# Fitting a nanobody to an anti-sigma factor antagonist

This site posed a problem of mixed chemistry: hydrophobic side chains lay among acidic and basic ones, so a binder had to cover a greasy patch while accommodating charges of both signs. The target was an anti-sigma factor antagonist from Desulfomonile tiedjei, and the binder was a nanobody.

Target sequence: MDSKEESELMEVERMDGVTIVHADERLDASMAPKLKSLIKELAQEQGVKLVLNLQKTRLIDSSGCGELVAALKTVFKNHGDMKIANPTPQANALFQLTRLHRILDIHESLESAVKSFQ

Starting nanobody: QVQLQESGGGLVQAGGSLRLSCTTSGLTDGIRRLSWFRQAPGEEREFVGAILWELDATDYADSVKGRFTISRDNAKNTFYLQMNSLKTEDTAVYYCAASLRSRSRTAERNDYWGQGTQVTVSS

This is the structural model for those sequences.
């Protein structure tokens, strides 16, 4: 009996007027729709200041990269912004190879990302 | 040092048009986002519109959609707010703001604001 029920996957917390989403270990085709749904929900509040924490994220593929751009667009169209924190070295290398570092605002620490909104 | 200066404000009749400019200095290839805000006396600052530079994507507040357009001059890092079909409720001080790409892990401020330009729409 394999359960297909989703667990509560991504922890969300608030800090100094910033909404922090702690991404799970994977950001790939299986997880991109879940992130998309969460971002749409959070972006309903106009002007949201969002940080996506990738500290736990070990796997990112092209679907995940696509969702990061789509998430930024969703937040932007609701007059907000989204920033990235704590990518692994592999994720950073992928962002540079794909030139997503020119589009995403990427921070080495959660603290830096949160303070950049202040 | 990054500096923003708005210009082009003034007095205009309802139904008229006005173009605001945001002139930047100290900015290079690092612009990520430009926004326009406005503030009427006694009110909180209100979002007007924004552009994500690298994606060339624009967004506008519902109150100005279809009447206002953000554009840029690639040669000068100069940004414009073209305001058409102006109404008396558009009267406000208009501010531009720029967000640069992060260049370090430090929590240095990446958002810069101009000093504002007055737009007054008379009936």

Nothing was measured in the lab; every structure and outcome came from computation. Residues were numbered sequentially along each chain, without an antibody numbering scheme. All swaps were in the binder, and each mutant was built from and compared with the incumbent, the best design up to that point.

## CDR2 and the helical face

The first mutant was Ala50→Gly + Leu52→Gly + Glu54→Leu, all in CDR2. Ala50 had touched the target's Phe76, Leu52 its Leu72 and Phe76, and Glu54 had paired with its Arg102. The swaps rendered the binder far less potent in the prediction. No reliable complex emerged, possibly because hydrophobic cover and a salt bridge were removed together.

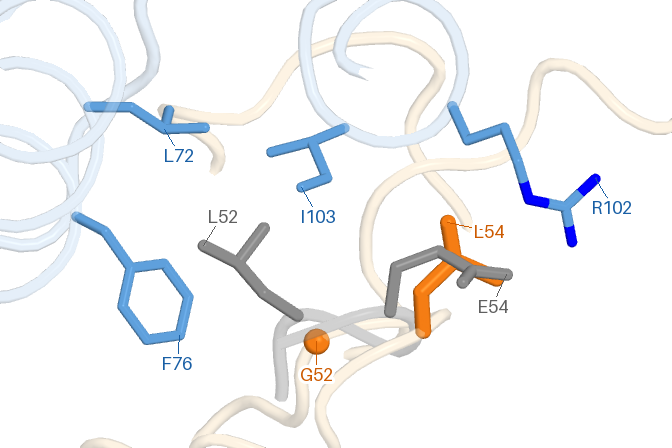
Glu54→Leu and Leu52→Gly near the target's Leu72, Phe76 and Arg102, with old side chains gray, new ones orange and target residues blue. Each close-up shows one of several predicted models, with close polar atoms joined by dashes; the text follows the consensus of the predictions, so the two can differ.

Leu52→Gly + Leu55→Phe + Ala57→Pro also altered CDR2. Leu55 had rested against the target's Lys73 and Ile103, while Ala57 had grazed its Phe76. The takeaway was that predicted binding deteriorated sharply. The binder could not be placed with confidence. Losing Leu52 was a shared suspect, though proline might also have distorted the loop.

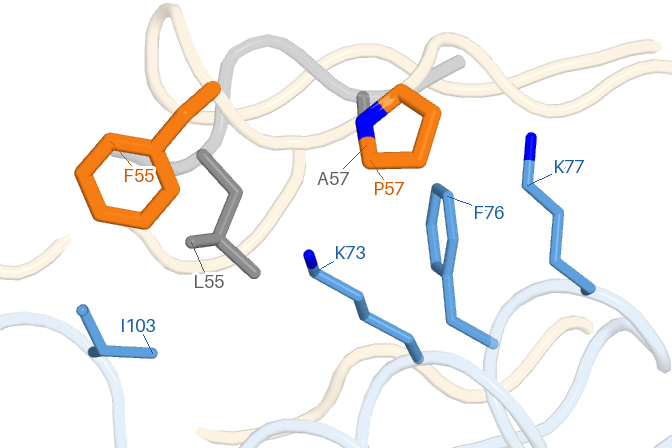
Leu55→Phe and Ala57→Pro near the target's Lys73, Phe76 and Ile103.

Ala57→Thr + Arg103→Met combined that lightly engaged alanine with a CDR3 arginine lacking any steady contact. By the model, the pair probably left the binder holding more tightly, and it became the incumbent. In a shifted pose, Thr57 met the target's Lys73 and Phe76, and Met103 reached its Leu72, Phe76 and Asp81. Both plausibly helped cover the hydrophobic patch. The binder's Asp29 also gained a salt bridge to the target's Arg102.

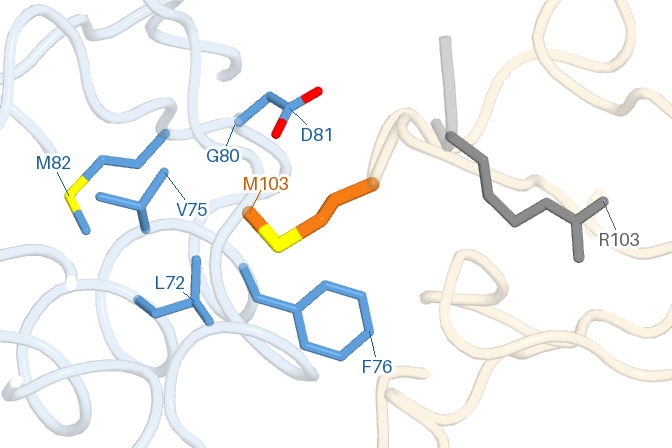
Arg103→Met near the target's Leu72, Phe76 and Asp81.

Next came Leu52→Arg + Asp59→Thr + Ser104→Leu. Leu52 and Asp59 had both touched the target's Phe76, Asp59 had hydrogen-bonded to its His79, and Ser104 had brushed its Asp81. Grafting these onto the incumbent greatly loosened the predicted grip. Arg52 paired with the target's Asp81 and Thr59 kept the histidine bond, while Leu104 found no partner. The pose shifted, however, and the binder's Asp29 lost its salt bridge. Putting a charge against the hydrophobic patch may have been costly.

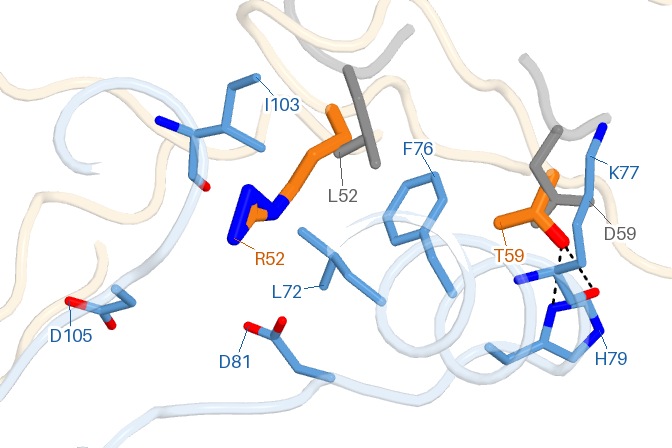
Asp59→Thr and Leu52→Arg near the target's Phe76, His79 and Asp81.

## The loops around the target's Phe76 and Arg102

Leu52→Val + Met103→Val shortened two residues that touched the target's Phe76; Met103 had also reached its Leu72 and Asp81. This rendered the binder neither more nor less potent in the model, and the incumbent stayed. Both valines still met the ring, and the binder's Arg33 gained a salt bridge to the target's Asp81. Smaller hydrophobic side chains apparently sufficed here.

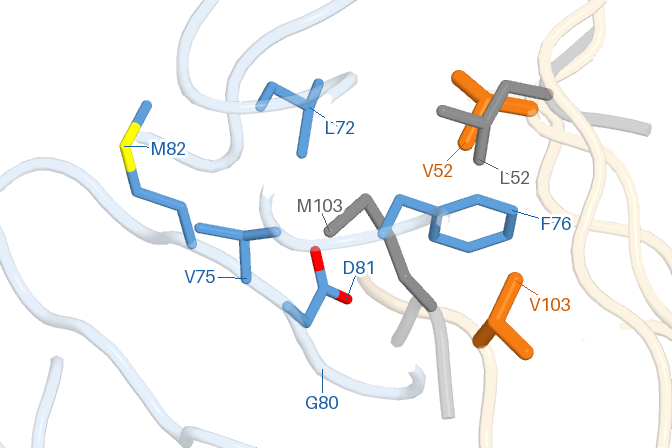
Met103→Val and Leu52→Val near the target's Leu72, Phe76 and Asp81.

In Asp29→Gln + Arg105→Ser, the CDR1 aspartate had paired with the target's Arg102, and the CDR3 arginine had hydrogen-bonded to its His79. Here, predicted binding held steady, and neither swap was kept. Gln29 had no lasting contact and Ser105 only skimmed the target's Glu108. The old contacts were either dispensable or offset in the shifted pose, where the binder's Arg33 paired with the target's Asp81.

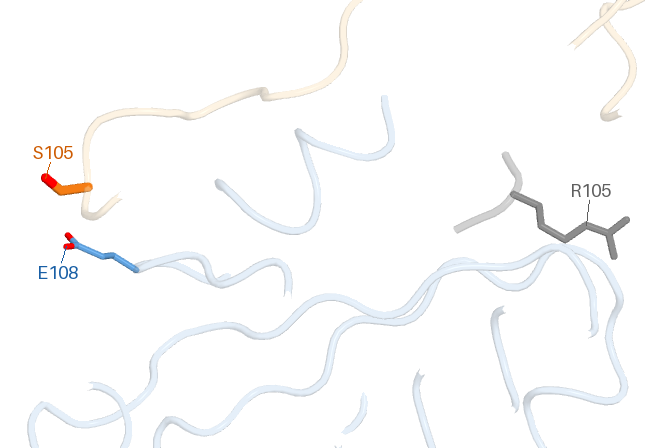
Arg105→Ser near the target's Glu108.

Glu54→Met + Leu55→Gln + Asp59→Asn returned to CDR2. Glu54 had paired with the target's Arg102, Leu55 had lain across its Val69, Lys73 and Ile103, and Asp59 had touched its Phe76 and His79. The mutant was expected to bind far less tightly. Met54 disengaged and Gln55 made only glancing contact, while Asn59 hydrogen-bonded to the backbone of the target's Phe76. Losing a salt bridge and neighbouring hydrophobic contact was the likeliest cause.

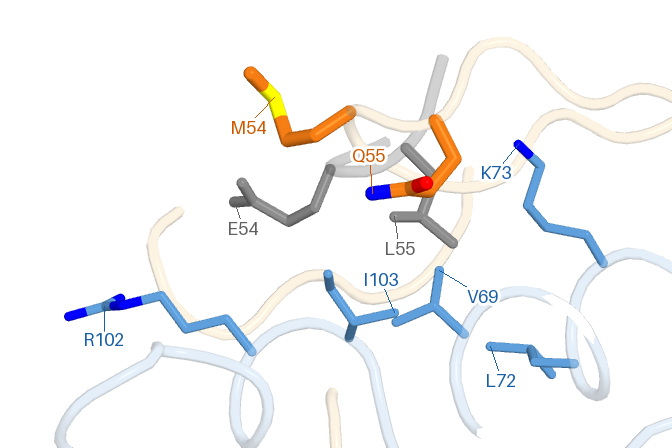
Leu55→Gln and Glu54→Met near the target's Val69, Lys73, Arg102 and Ile103.

Trp53→Arg + Ser102→Tyr + Arg105→Ser spanned CDR2 and CDR3. Trp53 had had no steady partner, while Ser102 and Arg105 had hydrogen-bonded to the target's Asp81 and His79, respectively. Adding these swaps improved the computed grip, and all were carried forward. The pose shifted, with Tyr102 lying along the target's Ile106, His107 and Glu108 and making a backbone hydrogen bond to its Asp105. Arg53 and Ser105 made no lasting contacts, so the broad tyrosine ring was the most plausible contributor, though it was not tested alone.

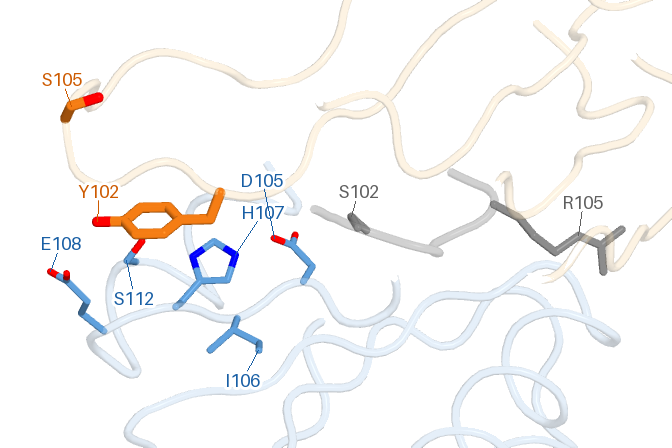
Ser102→Tyr and Arg105→Ser near the target's Asp105, Ile106, His107 and Glu108.

## CDR1, CDR3 and the charged rim

Asp29→Trp + Arg33→Met + Leu52→Ala followed. Asp29 had paired with the target's Arg102, Arg33 had engaged its Phe76, Gly80 and Asp81, and Leu52 had covered its Leu72 and Phe76. The swaps rendered the modelled binder much less potent. Trp29 leaned on the target's Arg102, while Met33 and Ala52 touched only its Phe76. As the pose moved, the binder's Arg32 also lost its salt bridge to the target's Asp81. Nonpolar contact seemingly could not replace these charge pairs.

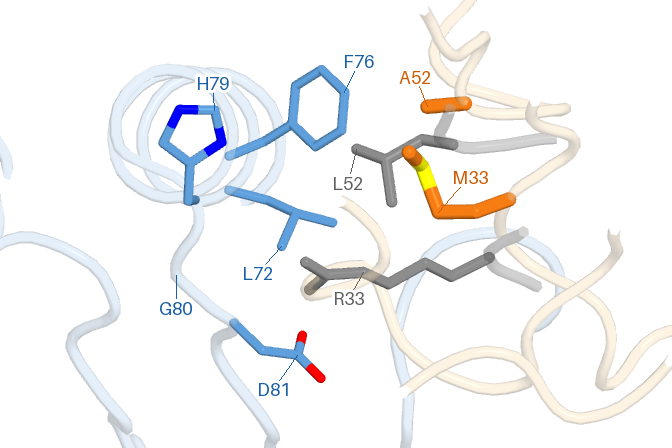
Arg33→Met and Leu52→Ala near the target's Leu72, Phe76 and Asp81.

Asp29→Ser + Arg32→Lys + Tyr102→Thr changed the partner of the target's Arg102, an arginine held against its Asp81 and Asp105, and the ring lying along its Ile106 to Glu108. The upshot was a steep fall in predicted binding. In a shifted pose, Ser29 and Lys32 made only faint contacts, and Thr102 moved to the target's Leu72 and Asp81. Lysine kept the charge but perhaps could not reproduce arginine's flat, branched bonding geometry; losing the ring may also have mattered.

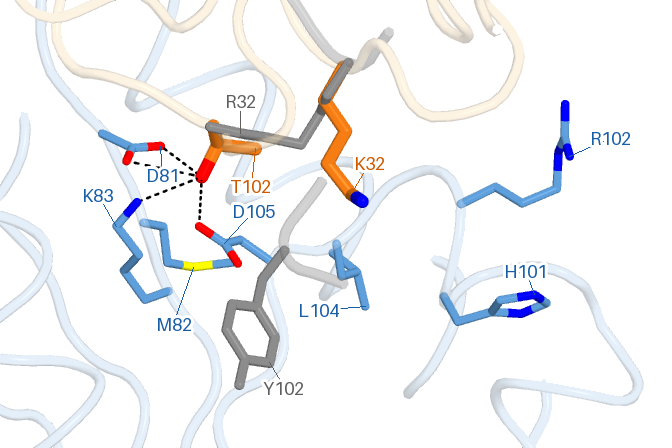
Tyr102→Thr and Arg32→Lys near the target's Asp81, Arg102 and Asp105.

In Thr58→Glu + Arg101→Thr, Thr58 had made a backbone hydrogen bond to the target's Lys77, and Arg101 had sat near the like charge of its Arg102. The pair probably left the binder holding far less tightly, according to the prediction. Both new residues hardly reached the target, the pose moved, and the binder's Arg32 lost the target's Asp81 and Asp105. Removing an apparent repulsion did not rescue the mutant, and the contacts did not reveal which swap moved the pose.

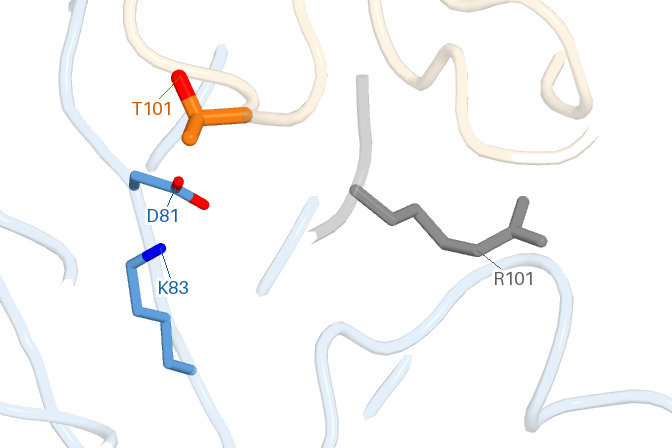
Arg101→Thr near the target's Asp81 and Lys83.

## CDR2, CDR1 and the surface around the target's Phe76

Asp56→Gly + Asp59→Asn replaced two CDR2 acids. Asp56 had had no steady contact, whereas Asp59 had touched the target's Phe76 and Lys77 and hydrogen-bonded to its His79. Grafting the pair onto the incumbent improved the predicted grip, and both swaps stayed. Gly56 remained unengaged, while Asn59 bonded to the backbone of the target's Phe76, plausibly because an amide can donate a hydrogen bond that a carboxylate cannot. The binder's Arg32 and Tyr60 also gained hydrogen bonds. Asn59 had appeared in an earlier, much weaker mutant, suggesting that its companions had caused that loss.

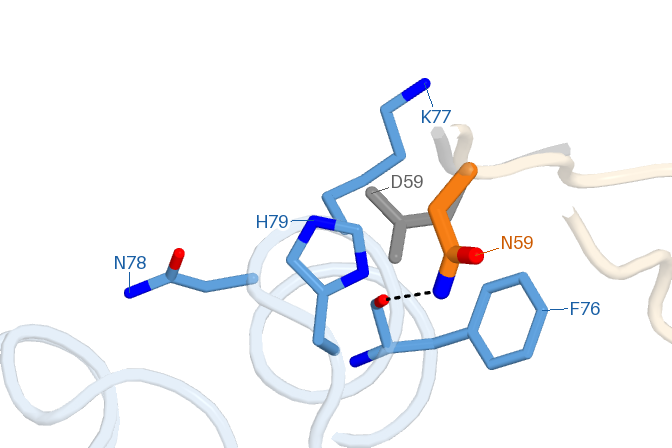
Asp59→Asn near the target's Phe76, Lys77 and His79.

Arg32→Tyr + Arg33→Trp made two CDR1 positions aromatic. Both arginines had paired with the target's Asp81; Arg32 had also bonded to the backbone of its Met82 and Ile103, and Arg33 had touched its Phe76. This rendered the binder far less potent by prediction. No trustworthy pose remained, presumably because the rings were bulky and offered the aspartate no positive charge.

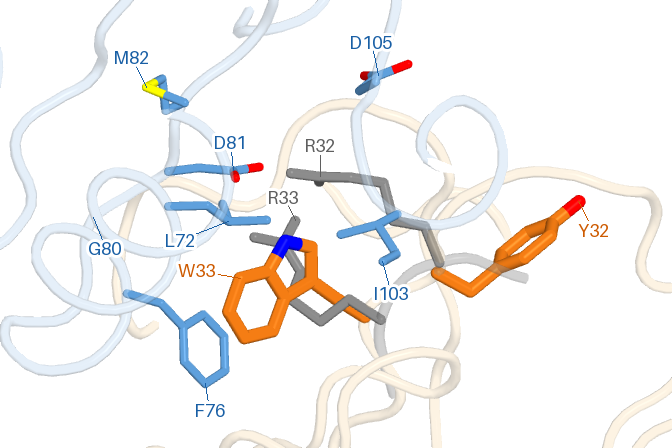
Arg32→Tyr and Arg33→Trp near the target's Phe76, Asp81, Met82 and Ile103.

Asp29→Gln + Leu52→Asn altered the partner of the target's Arg102 and the leucine over its Leu72 and Phe76. The takeaway was that computed binding deteriorated badly. Gln29 disengaged, Asn52 touched only the target's Phe76, and the binder's Ala50 lost that ring. Since Gln29 had been tolerated in an earlier background, suspicion fell mainly on a polar amide facing the hydrophobic patch.

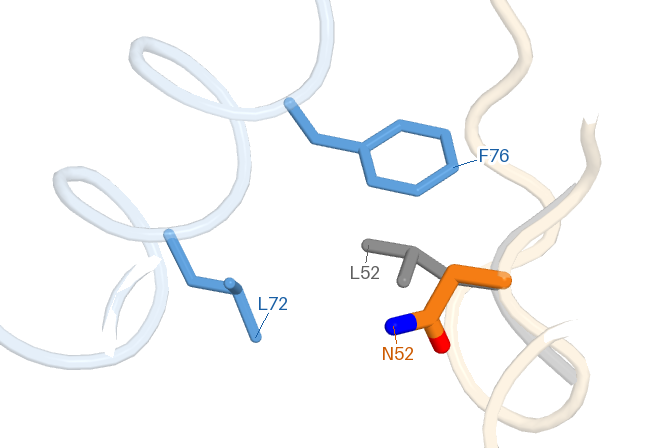
Leu52→Asn near the target's Leu72 and Phe76.

Leu52→Phe + Thr57→Phe enlarged two residues flanking the target's Phe76; Leu52 had also touched its Leu72, and Thr57 its Lys77. The model suggested that this left the binder holding far less tightly. It gave no dependable complex, perhaps because the added rings overcrowded the space.

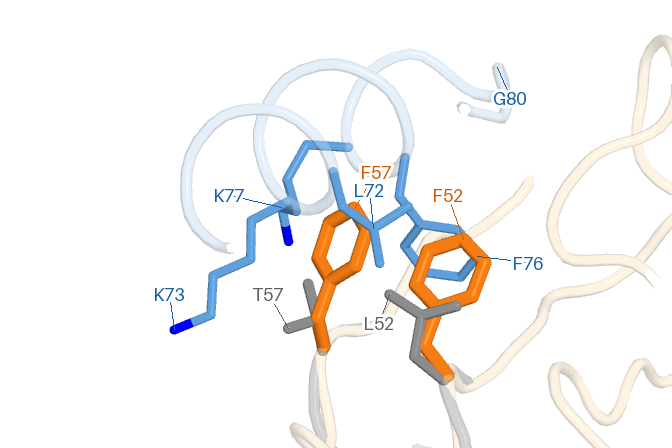
Thr57→Phe and Leu52→Phe near the target's Leu72, Phe76 and Lys77.

In Leu52→Thr + Asn59→Trp + Tyr102→Lys, Leu52 had covered the target's Leu72 and Phe76, Asn59 had bonded to the latter's backbone, and Tyr102 had lain against the target's His107 and Glu108. Introducing the swaps markedly loosened the predicted grip. The binder's placement became uncertain, so added polarity, added bulk and the lost tyrosine ring all remained possible causes.

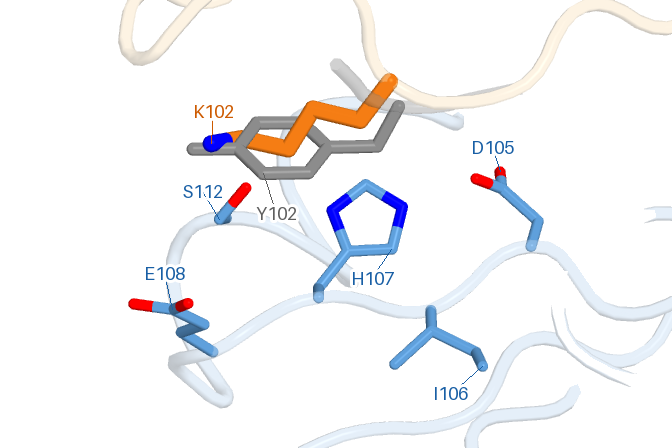
Tyr102→Lys near the target's Asp105, His107 and Glu108.

## The interface as a whole

The best design carried Trp53→Arg + Asp56→Gly + Ala57→Thr + Asp59→Asn + Ser102→Tyr + Arg103→Met + Arg105→Ser. It was predicted to bind far better than the start, with a confidently modelled interface.

Final nanobody: QVQLQESGGGLVQAGGSLRLSCTTSGLTDGIRRLSWFRQAPGEEREFVGAILRELGTTNYADSVKGRFTISRDNAKNTFYLQMNSLKTEDTAVYYCAASLRYMSSTAERNDYWGQGTQVTVSS

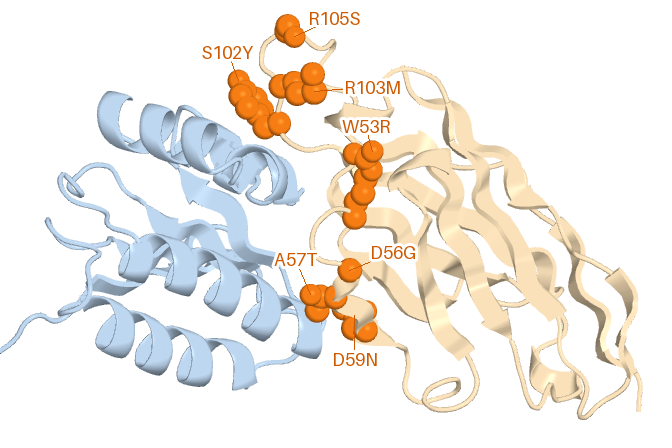
The final complex, with the target pale blue, the binder pale orange and side chains that differ from the start as orange spheres.

The predictions favored compact, largely nonpolar cover for the target's Phe76 and nearby helical surface, supplied by the binder's Ala50, Leu52, Leu55 and Thr57. At binder position 52, only leucine and valine appeared in designs that held up. Mutants with tiny, polar, charged or aromatic residues there all fared much worse, though always alongside other swaps.

Around that patch, the predictions favored the binder's Arg32 and Arg33 against the target's Asp81, and its Glu54 against the target's Arg102; the binder's Asp29 seemed less essential. They also favored an amide at binder position 59 for the backbone of the target's Phe76, and a tyrosine at binder position 102 along the target's His107 and Glu108. The changes to avoid were those that stripped or crowded the hydrophobic cover, or gave up the arginines facing the target's Asp81, even when they brought new contacts elsewhere.